# Fitting a nanobody to a charged face of a chorismate mutase domain

How can a binder grip a surface that water already suits so well? Our site, on a chorismate mutase domain-containing protein from Candidatus Altarchaeales, spans helix and loops rich in lysine and other polar residues. Any polar group buried here gives up water and needs a new partner.

Target sequence: MNENDLSEYRKTIDKIDAKIGKLVKERIEIVKDVGKLKANLDISVKDKKRINKVYKNFAENSGLNLDDAEKIYSALIKYCINTEKEIKNKGKIQNL

Starting nanobody: QVQLQESGGGLVQPGGSLRLSCAASGFTVSNYFMYWVRQAPEKGLEWVSTISPNRGDTYYKDSVKGRFTVSRDNAKNTLYLQMNSLKPEDAAQYYCAKEDEDQDSDDDRNVEGDYRGQGTQVTVSS

The predicted pose of the binder on its target:
Amino acid sequence: MNENDLSEYRKTIDKIDAKIGKLVKERIEIVKDVGKLKANLDISVKDKKRINKVYKNFAENSGLNLDDAEKIYSALIKYCINTEKEIKNKGKIQNL
Amino acid sequence: QVQLQESGGGLVQPGGSLRLSCAASGFTVSNYFMYWVRQAPEKGLEWVSTISPNRGDTYYKDSVKGRFTVSRDNAKNTLYLQMNSLKPEDAAQYYCAKEDEDQDSDDDRNVEGDYRGQGTQVTVSS
Repeated sequence: MNENDLSEYRKTIDKIDAKIGKLVKERIEIVKDVGKLKANLDISVKDKKRINKVYKNFAENSGLNLDDAEKIYSALIKYCINTEKEIKNKGKIQNL
Repeated sequence: QVQLQESGGGLVQPGGSLRLSCAASGFTVSNYFMYWVRQAPEKGLEWVSTISPNRGDTYYKDSVKGRFTVSRDNAKNTLYLQMNSLKPEDAAQYYCAKEDEDQDSDDDRNVEGDYRGQGTQVTVSS
């Protein structure tokens, strides 16, 4: 194996990362629509049962154990939960 | 563990300015709704300002709009409150607070049960 082979592996990884980025973008756009729907129906943003199912699905499809799947995927899930909260205007609190 | 440390308070004349800081550790400030609240002697906690996580949207109590600005510096993991045109009624102990994730409510979260520091005193002398 030489440095040209390493460069070819890096090109392949870059293509995979581009696909991952596009899927992350798509997920965030759907989450914005979910946030609007939850706001219209007055439904809580955070759903522990659904979140656990999301982690289990990711672990199954990626071949990771659940702990590693959560470590990897939790950053995106937190971002998405925050996106839903922002769409619902959670920061507008008048009373403490 | 979650820790918040407020600083930057002091004595200022009416019309003066102060910048409060809230150094955070144990969590990333930009991942949470963050608040400034204040308490004057013999009074309850009063909400002052909010900054949202991802977008950083800002919200203010009506009496401070146009005079106060909440912000954060993610590299320093620090929340700020720039206070301009200070009035005697702004005198209080000021606290920063982090939203409490363990509550499933999406709104109206009372910050008394949330994490907050020891506060910093703002005094406005006439």

All structures and binding outcomes here are computed predictions, not measurements. Numbering runs sequentially along each chain, without an antibody scheme. Each round edits the incumbent, the best nanobody so far.

## Round 1: asparagine 54 to isoleucine

Problem: What happens when a polar amide in CDR2, the second binding loop, becomes a branched hydrocarbon?

Solution: The edit is predicted to be damaging. Isoleucine's side chain cannot hydrogen bond, but neither version docks convincingly, so the cause is uncertain.

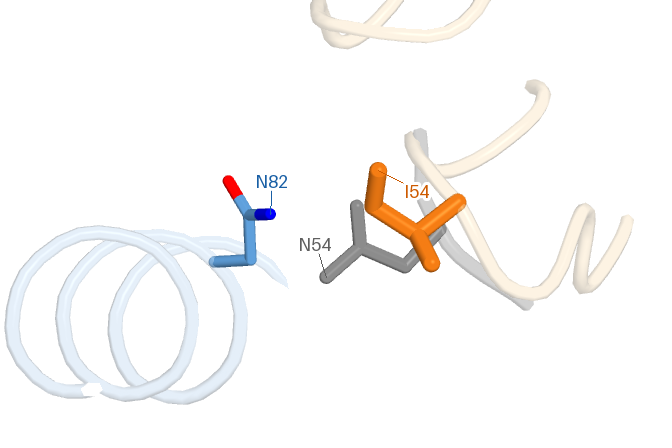
Asparagine 54 (gray) to isoleucine (orange), with target Asn82 (blue) and the old binder overlaid on the new pose. Throughout, dashed lines are the polar contacts of just the one model drawn; the description keeps to bonds found in a majority of the models.

## Round 2: tyrosine 59 to glutamine

Problem: How does a flexible amide compare with an aromatic ring in CDR2?

Solution: It is predicted to be tolerated, with no real gain, so tyrosine stays. Glutamine only grazes target Gly91, Lys92 and Ile93.

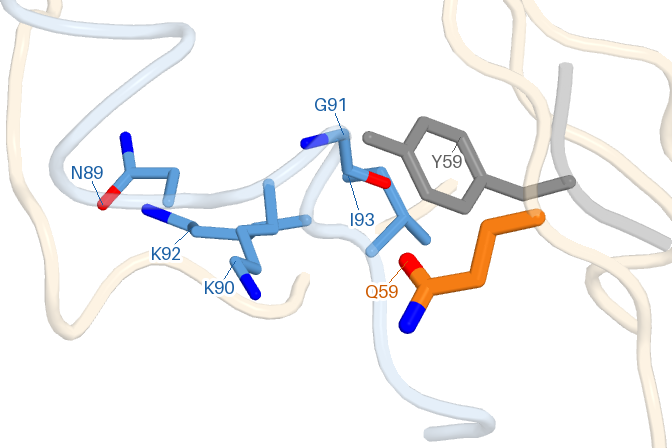
Tyrosine 59 to glutamine, with target Gly91, Lys92 and Ile93.

## Round 3: proline 53 to tyrosine

Problem: What if CDR2 trades a rigid proline for a large aromatic residue?

Solution: The trade is predicted to destabilize the complex. Proline may help shape the loop, though there is no reliable pose to check this against.

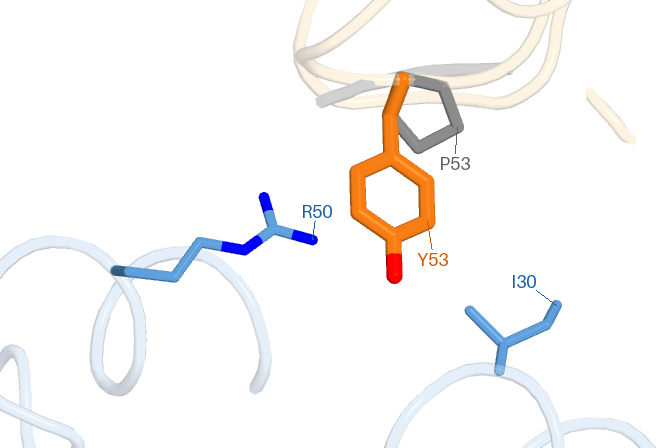
Proline 53 to tyrosine, with target Ile30 and Arg50 and the old binder overlaid on the new pose.

## Round 4: aspartate 106 to histidine

Problem: In CDR3, what follows from replacing an acid with a mostly neutral ring?

Solution: Histidine is predicted to be damaging. With the nanobody's placement uncertain before and after, contacts cannot tell us why.

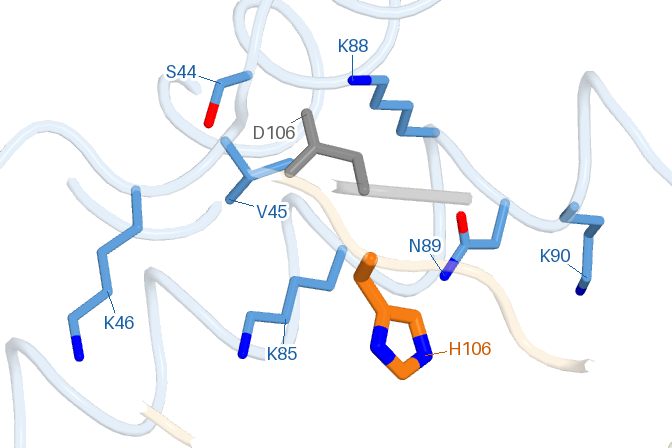
Aspartate 106 to histidine, with target Ser44, Val45, Lys88 and Asn89.

## Round 5: asparagine 54 to methionine

Problem: How does an unbranched, flexible hydrophobic side chain fare here?

Solution: Like isoleucine, methionine is predicted to destabilize the complex. Both remove the amide, a possible common cause, but neither gives a trustworthy pose.

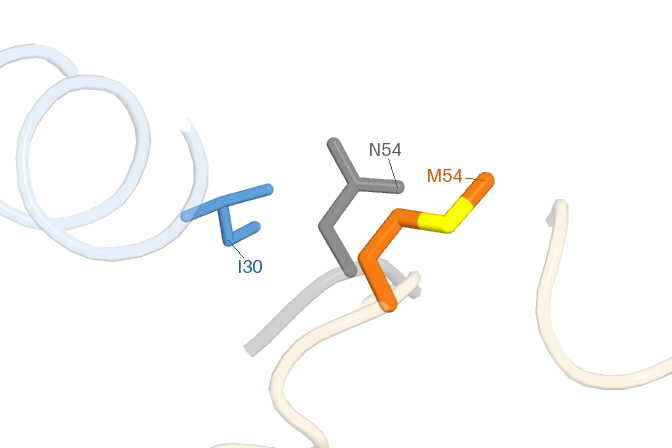
Asparagine 54 to methionine, with target Ile30 and the old binder overlaid on the new pose.

## Round 6: serine 52 to threonine

Problem: What does an extra methyl group beside a CDR2 hydroxyl do?

Solution: In this background it is predicted to be damaging. Docking remains too uncertain to explain this, and the starting design is still the incumbent.

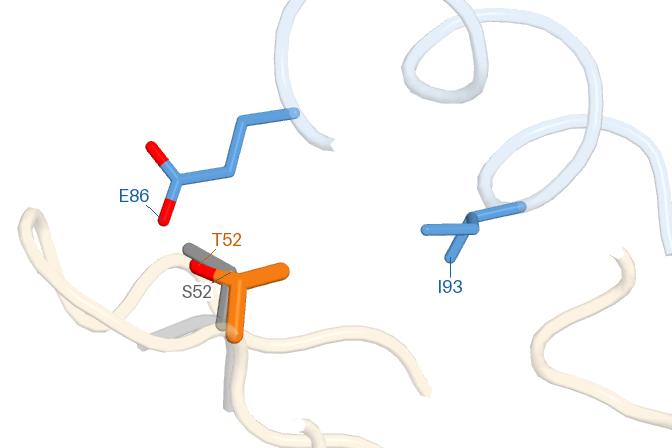
Serine 52 to threonine, with target Glu86 and Ile93.

## Round 7: arginine 55 to aspartate

Problem: What do you expect when a CDR2 charge flips from positive to negative?

Solution: The reversal is predicted to stabilize the complex, and this design becomes the incumbent. A defined pose emerges, in which Asp55 forms a salt bridge with target Lys90, rests against target Glu86 and hydrogen bonds to it through the binder's backbone. The two acids sit close together, but a better charge match to this lysine-rich face probably outweighs their repulsion.

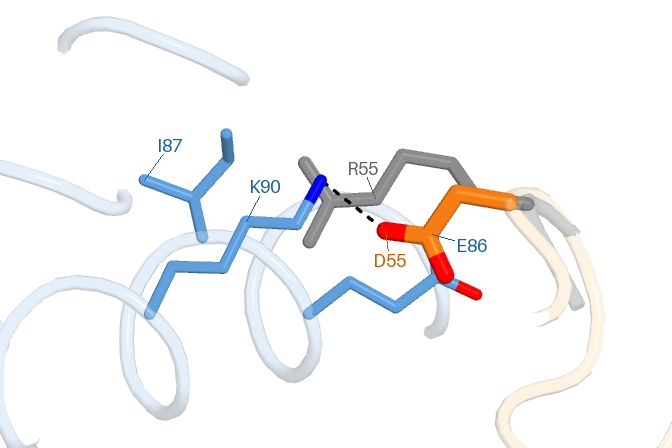
Arginine 55 to aspartate, with target Glu86, Ile87 and Lys90.

## Round 8: serine 52 to asparagine, asparagine 54 to methionine

Problem: What if CDR2 gains an amide at one position and gives one up at another?

Solution: The pair is predicted to be severely damaging. In the incumbent, Ser52 lies against target Glu86, while Asn54 hydrogen bonds to target Asn82, Thr83 and the backbone of Tyr79. Afterwards, the pose is no longer dependable. Methionine cannot supply that network, a likely cause, although the larger residue at 52 may contribute.

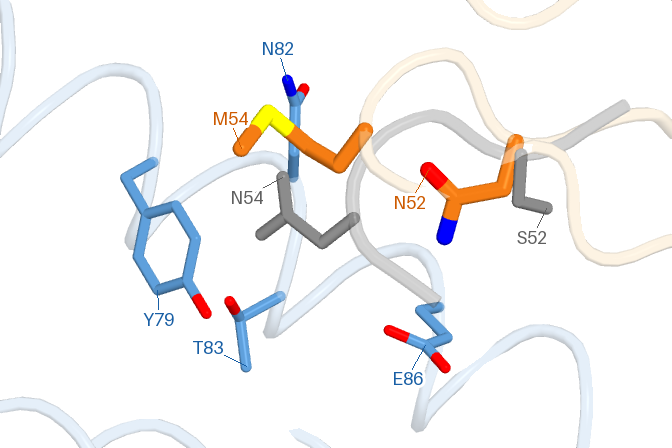
Serine 52 to asparagine and asparagine 54 to methionine, with target Tyr79, Asn82, Thr83 and Glu86.

## Round 9: proline 53 to valine, aspartate 57 to asparagine

Problem: How does CDR2 respond to a freer backbone and one less charge?

Solution: These edits are predicted to destabilize the complex greatly. Pro53 sits against target Asn82 and Asp57 pairs with target Lys90, whereas the variant finds no clear placement. Altered loop shape, the missing salt bridge or both could be responsible.

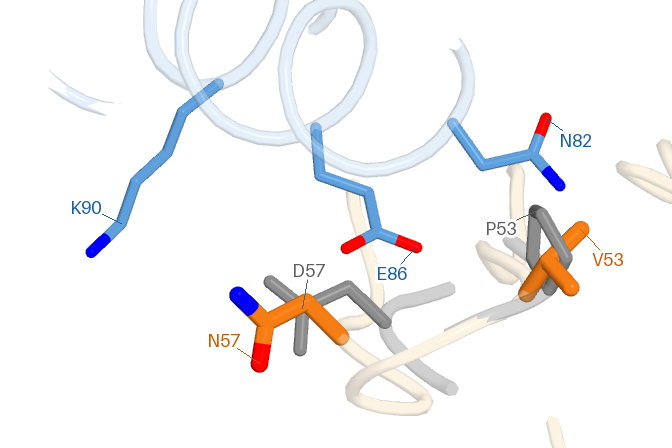
Proline 53 to valine and aspartate 57 to asparagine, with target Asn82, Glu86 and Lys90.

## Round 10: aspartate 108 to valine

Problem: Facing so many lysines, what happens if a CDR3 acid becomes a small hydrophobic residue?

Solution: Valine is predicted to be highly advantageous and is carried forward. Aspartate only brushes target Asn89; valine packs against it, and the backbones of binder residues 108 and 106 both gain hydrogen bonds to it. Valine's branching may favor a loop shape that presents those backbone groups, and the acid it replaces has no salt bridge to the target to lose.

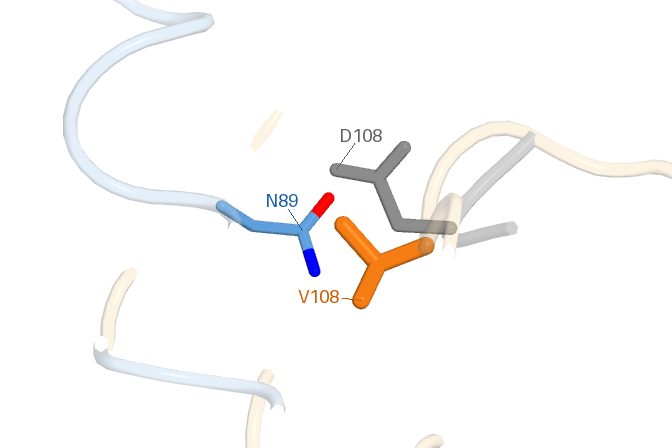
Aspartate 108 to valine, with target Asn89.

## Round 11: asparagine 54 to isoleucine

Problem: With Asp55 and Val108 in the binder, how does this edit fare?

Solution: It is predicted to destabilize the complex sharply. Asn54 hydrogen bonds along the target helix at Tyr79, Asn82, Thr83 and Glu86, and with isoleucine no convincing pose remains. Since the edit stands alone and the sizes are similar, it suggests that the amide itself matters.

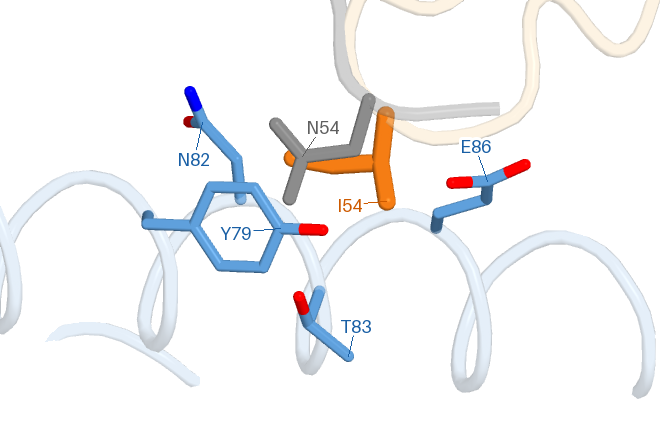
Asparagine 54 to isoleucine, with target Tyr79, Asn82, Thr83 and Glu86.

## Round 12: phenylalanine 33 to tyrosine, serine 105 to aspartate

Problem: What comes of adding a hydroxyl in CDR1 and an acid in CDR3?

Solution: The combination is predicted to be very damaging. Phe33 lies against target Lys85 and Glu86. Tyrosine keeps the first contact but exchanges the second for a hydrogen bond to the Glu86 backbone. Ser105 skims target Lys85, while aspartate finds no lasting partner. The new bond may not repay the lost packing, but the two edits' effects cannot be separated.

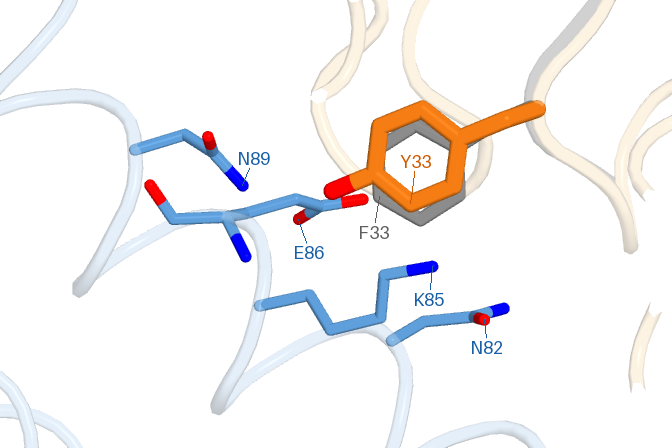
Phenylalanine 33 to tyrosine, with target Asn82, Lys85, Glu86 and Asn89.

## Round 13: serine 52 to threonine, aspartate 114 to leucine

Problem: What happens when threonine returns, this time alongside a leucine in CDR3?

Solution: Together they are predicted to stabilize the complex, and both join the incumbent. Thr52 keeps serine's packing against target Glu86 and adds a hydrogen bond to it, while binder Asn54 loses its packing against target Asn82. Position 114 has no persistent target contact either way. Since threonine alone is predicted to be damaging in round 6, the gain may reflect the changed background, an indirect effect of leucine, or both.

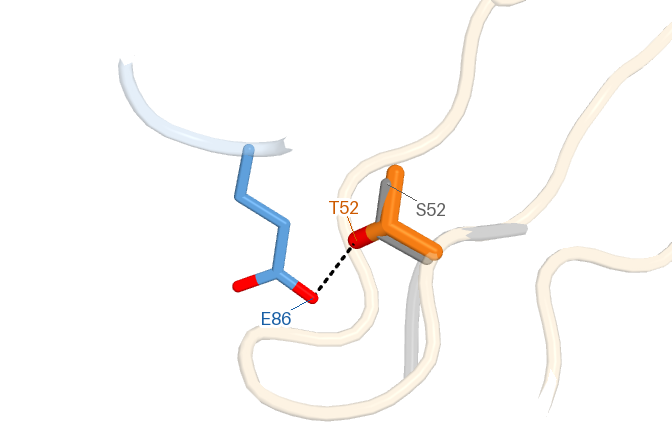
Serine 52 to threonine, with target Glu86.

## Round 14: tyrosine 59 to valine

Problem: How does a short, branched side chain compare with this ring?

Solution: Valine is predicted to be strongly damaging. Tyr59 leans on target Ile93, and the variant has no well-defined pose, perhaps because valine cannot reach as far. Glutamine's neutral result in round 2 comes from a design with no settled interface to lose.

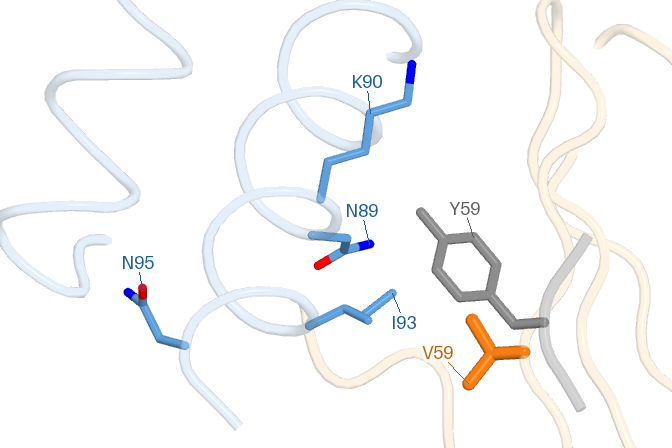
Tyrosine 59 to valine, with target Asn89, Lys90, Ile93 and Asn95.

## Round 15: aspartate 55 to histidine, valine 108 to histidine

Problem: What do histidines bring to these two previously edited positions?

Solution: They are predicted to destabilize the complex substantially. His55 hydrogen bonds to target Glu86 but lacks aspartate's salt bridge with Lys90. His108 leaves target Asn89 for Lys92 and Ile93, bonding to the latter's backbone. Elsewhere, binder Asn31 gains a backbone hydrogen bond to target Lys78, binder Phe33 loses target Asn82, and binder Asp57 nears the like-charged target Glu86. The new contacts seem a poor exchange, though neither edit can be blamed alone.

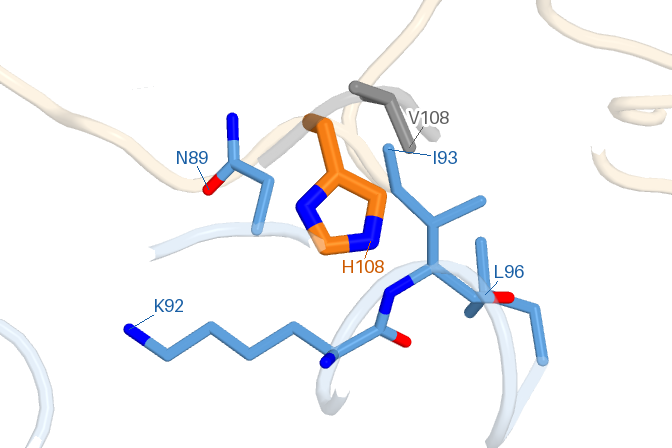
Valine 108 to histidine, with target Asn89, Lys92, Ile93 and Leu96.

## Round 16: aspartate 106 to arginine

Problem: What if a short CDR3 acid becomes a long, positively charged residue?

Solution: Arginine is predicted to be highly damaging. Asp106 nestles against target Ser44, Val45 and Lys88, with a salt bridge to Lys88 and hydrogen bonds to Asn89 and the Val45 backbone. Arginine, probably too long and repelled by the lysine, makes only glancing contact with target Asn89 and Lys92. Binder Glu99 also loses its salt bridge with target Lys78, and binder Asn54 its hydrogen bond to target Asn82.

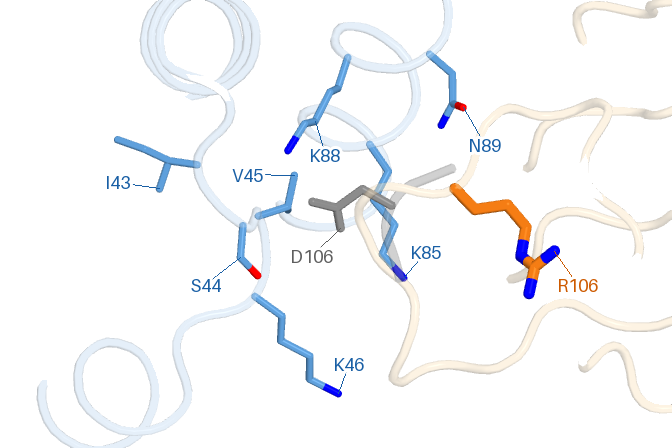
Aspartate 106 to arginine, with target Ser44, Val45, Lys88 and Asn89.

## What this target asks of a binder

The best design is the incumbent from round 13, carrying serine 52 to threonine, arginine 55 to aspartate, aspartate 108 to valine and aspartate 114 to leucine. Together these are predicted to stabilize the complex greatly relative to the start, with moderate confidence in the modelled interface.

Final nanobody: QVQLQESGGGLVQPGGSLRLSCAASGFTVSNYFMYWVRQAPEKGLEWVSTITPNDGDTYYKDSVKGRFTVSRDNAKNTLYLQMNSLKPEDAAQYYCAKEDEDQDSDDVRNVEGLYRGQGTQVTVSS

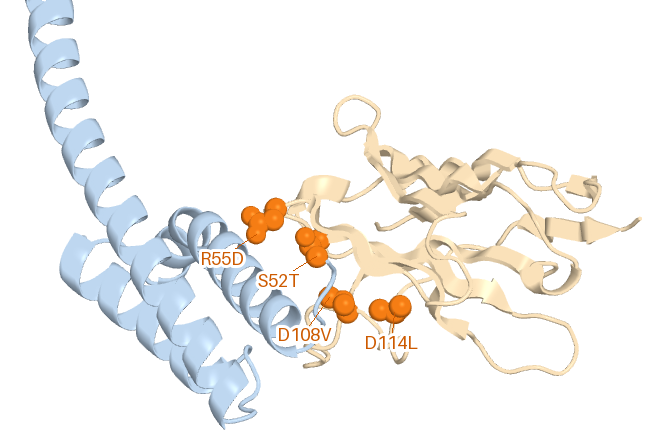
The final complex, with the target pale blue, the binder pale orange and side chains that differ from the start as orange spheres.

Along the target helix, the predictions favor compact hydrogen-bonding residues in CDR2: above all Asn54, with Thr52 a less certain preference. They favor acids that have a lysine to pair with. Binder Asp55 and Asp57 meet target Lys90, and binder Asp106 links target Lys88 to the Val45 loop. Binder Glu99 and Glu101 both pair with target Lys78, though no edit tests them.

Nonpolar packing completes the modelled fit: binder Phe33 and Pro53 against the helix, Val108 against target Asn89, and Tyr59 against target Ile93.

The predictions argue against hydrophobic replacements at binder position 54, arginine at 55 or 106, histidine at 106, tyrosine at 53 and a short side chain at 59. Negative charge appears most useful where it meets a partner; at 108, where it finds none, a small hydrophobic residue is favored.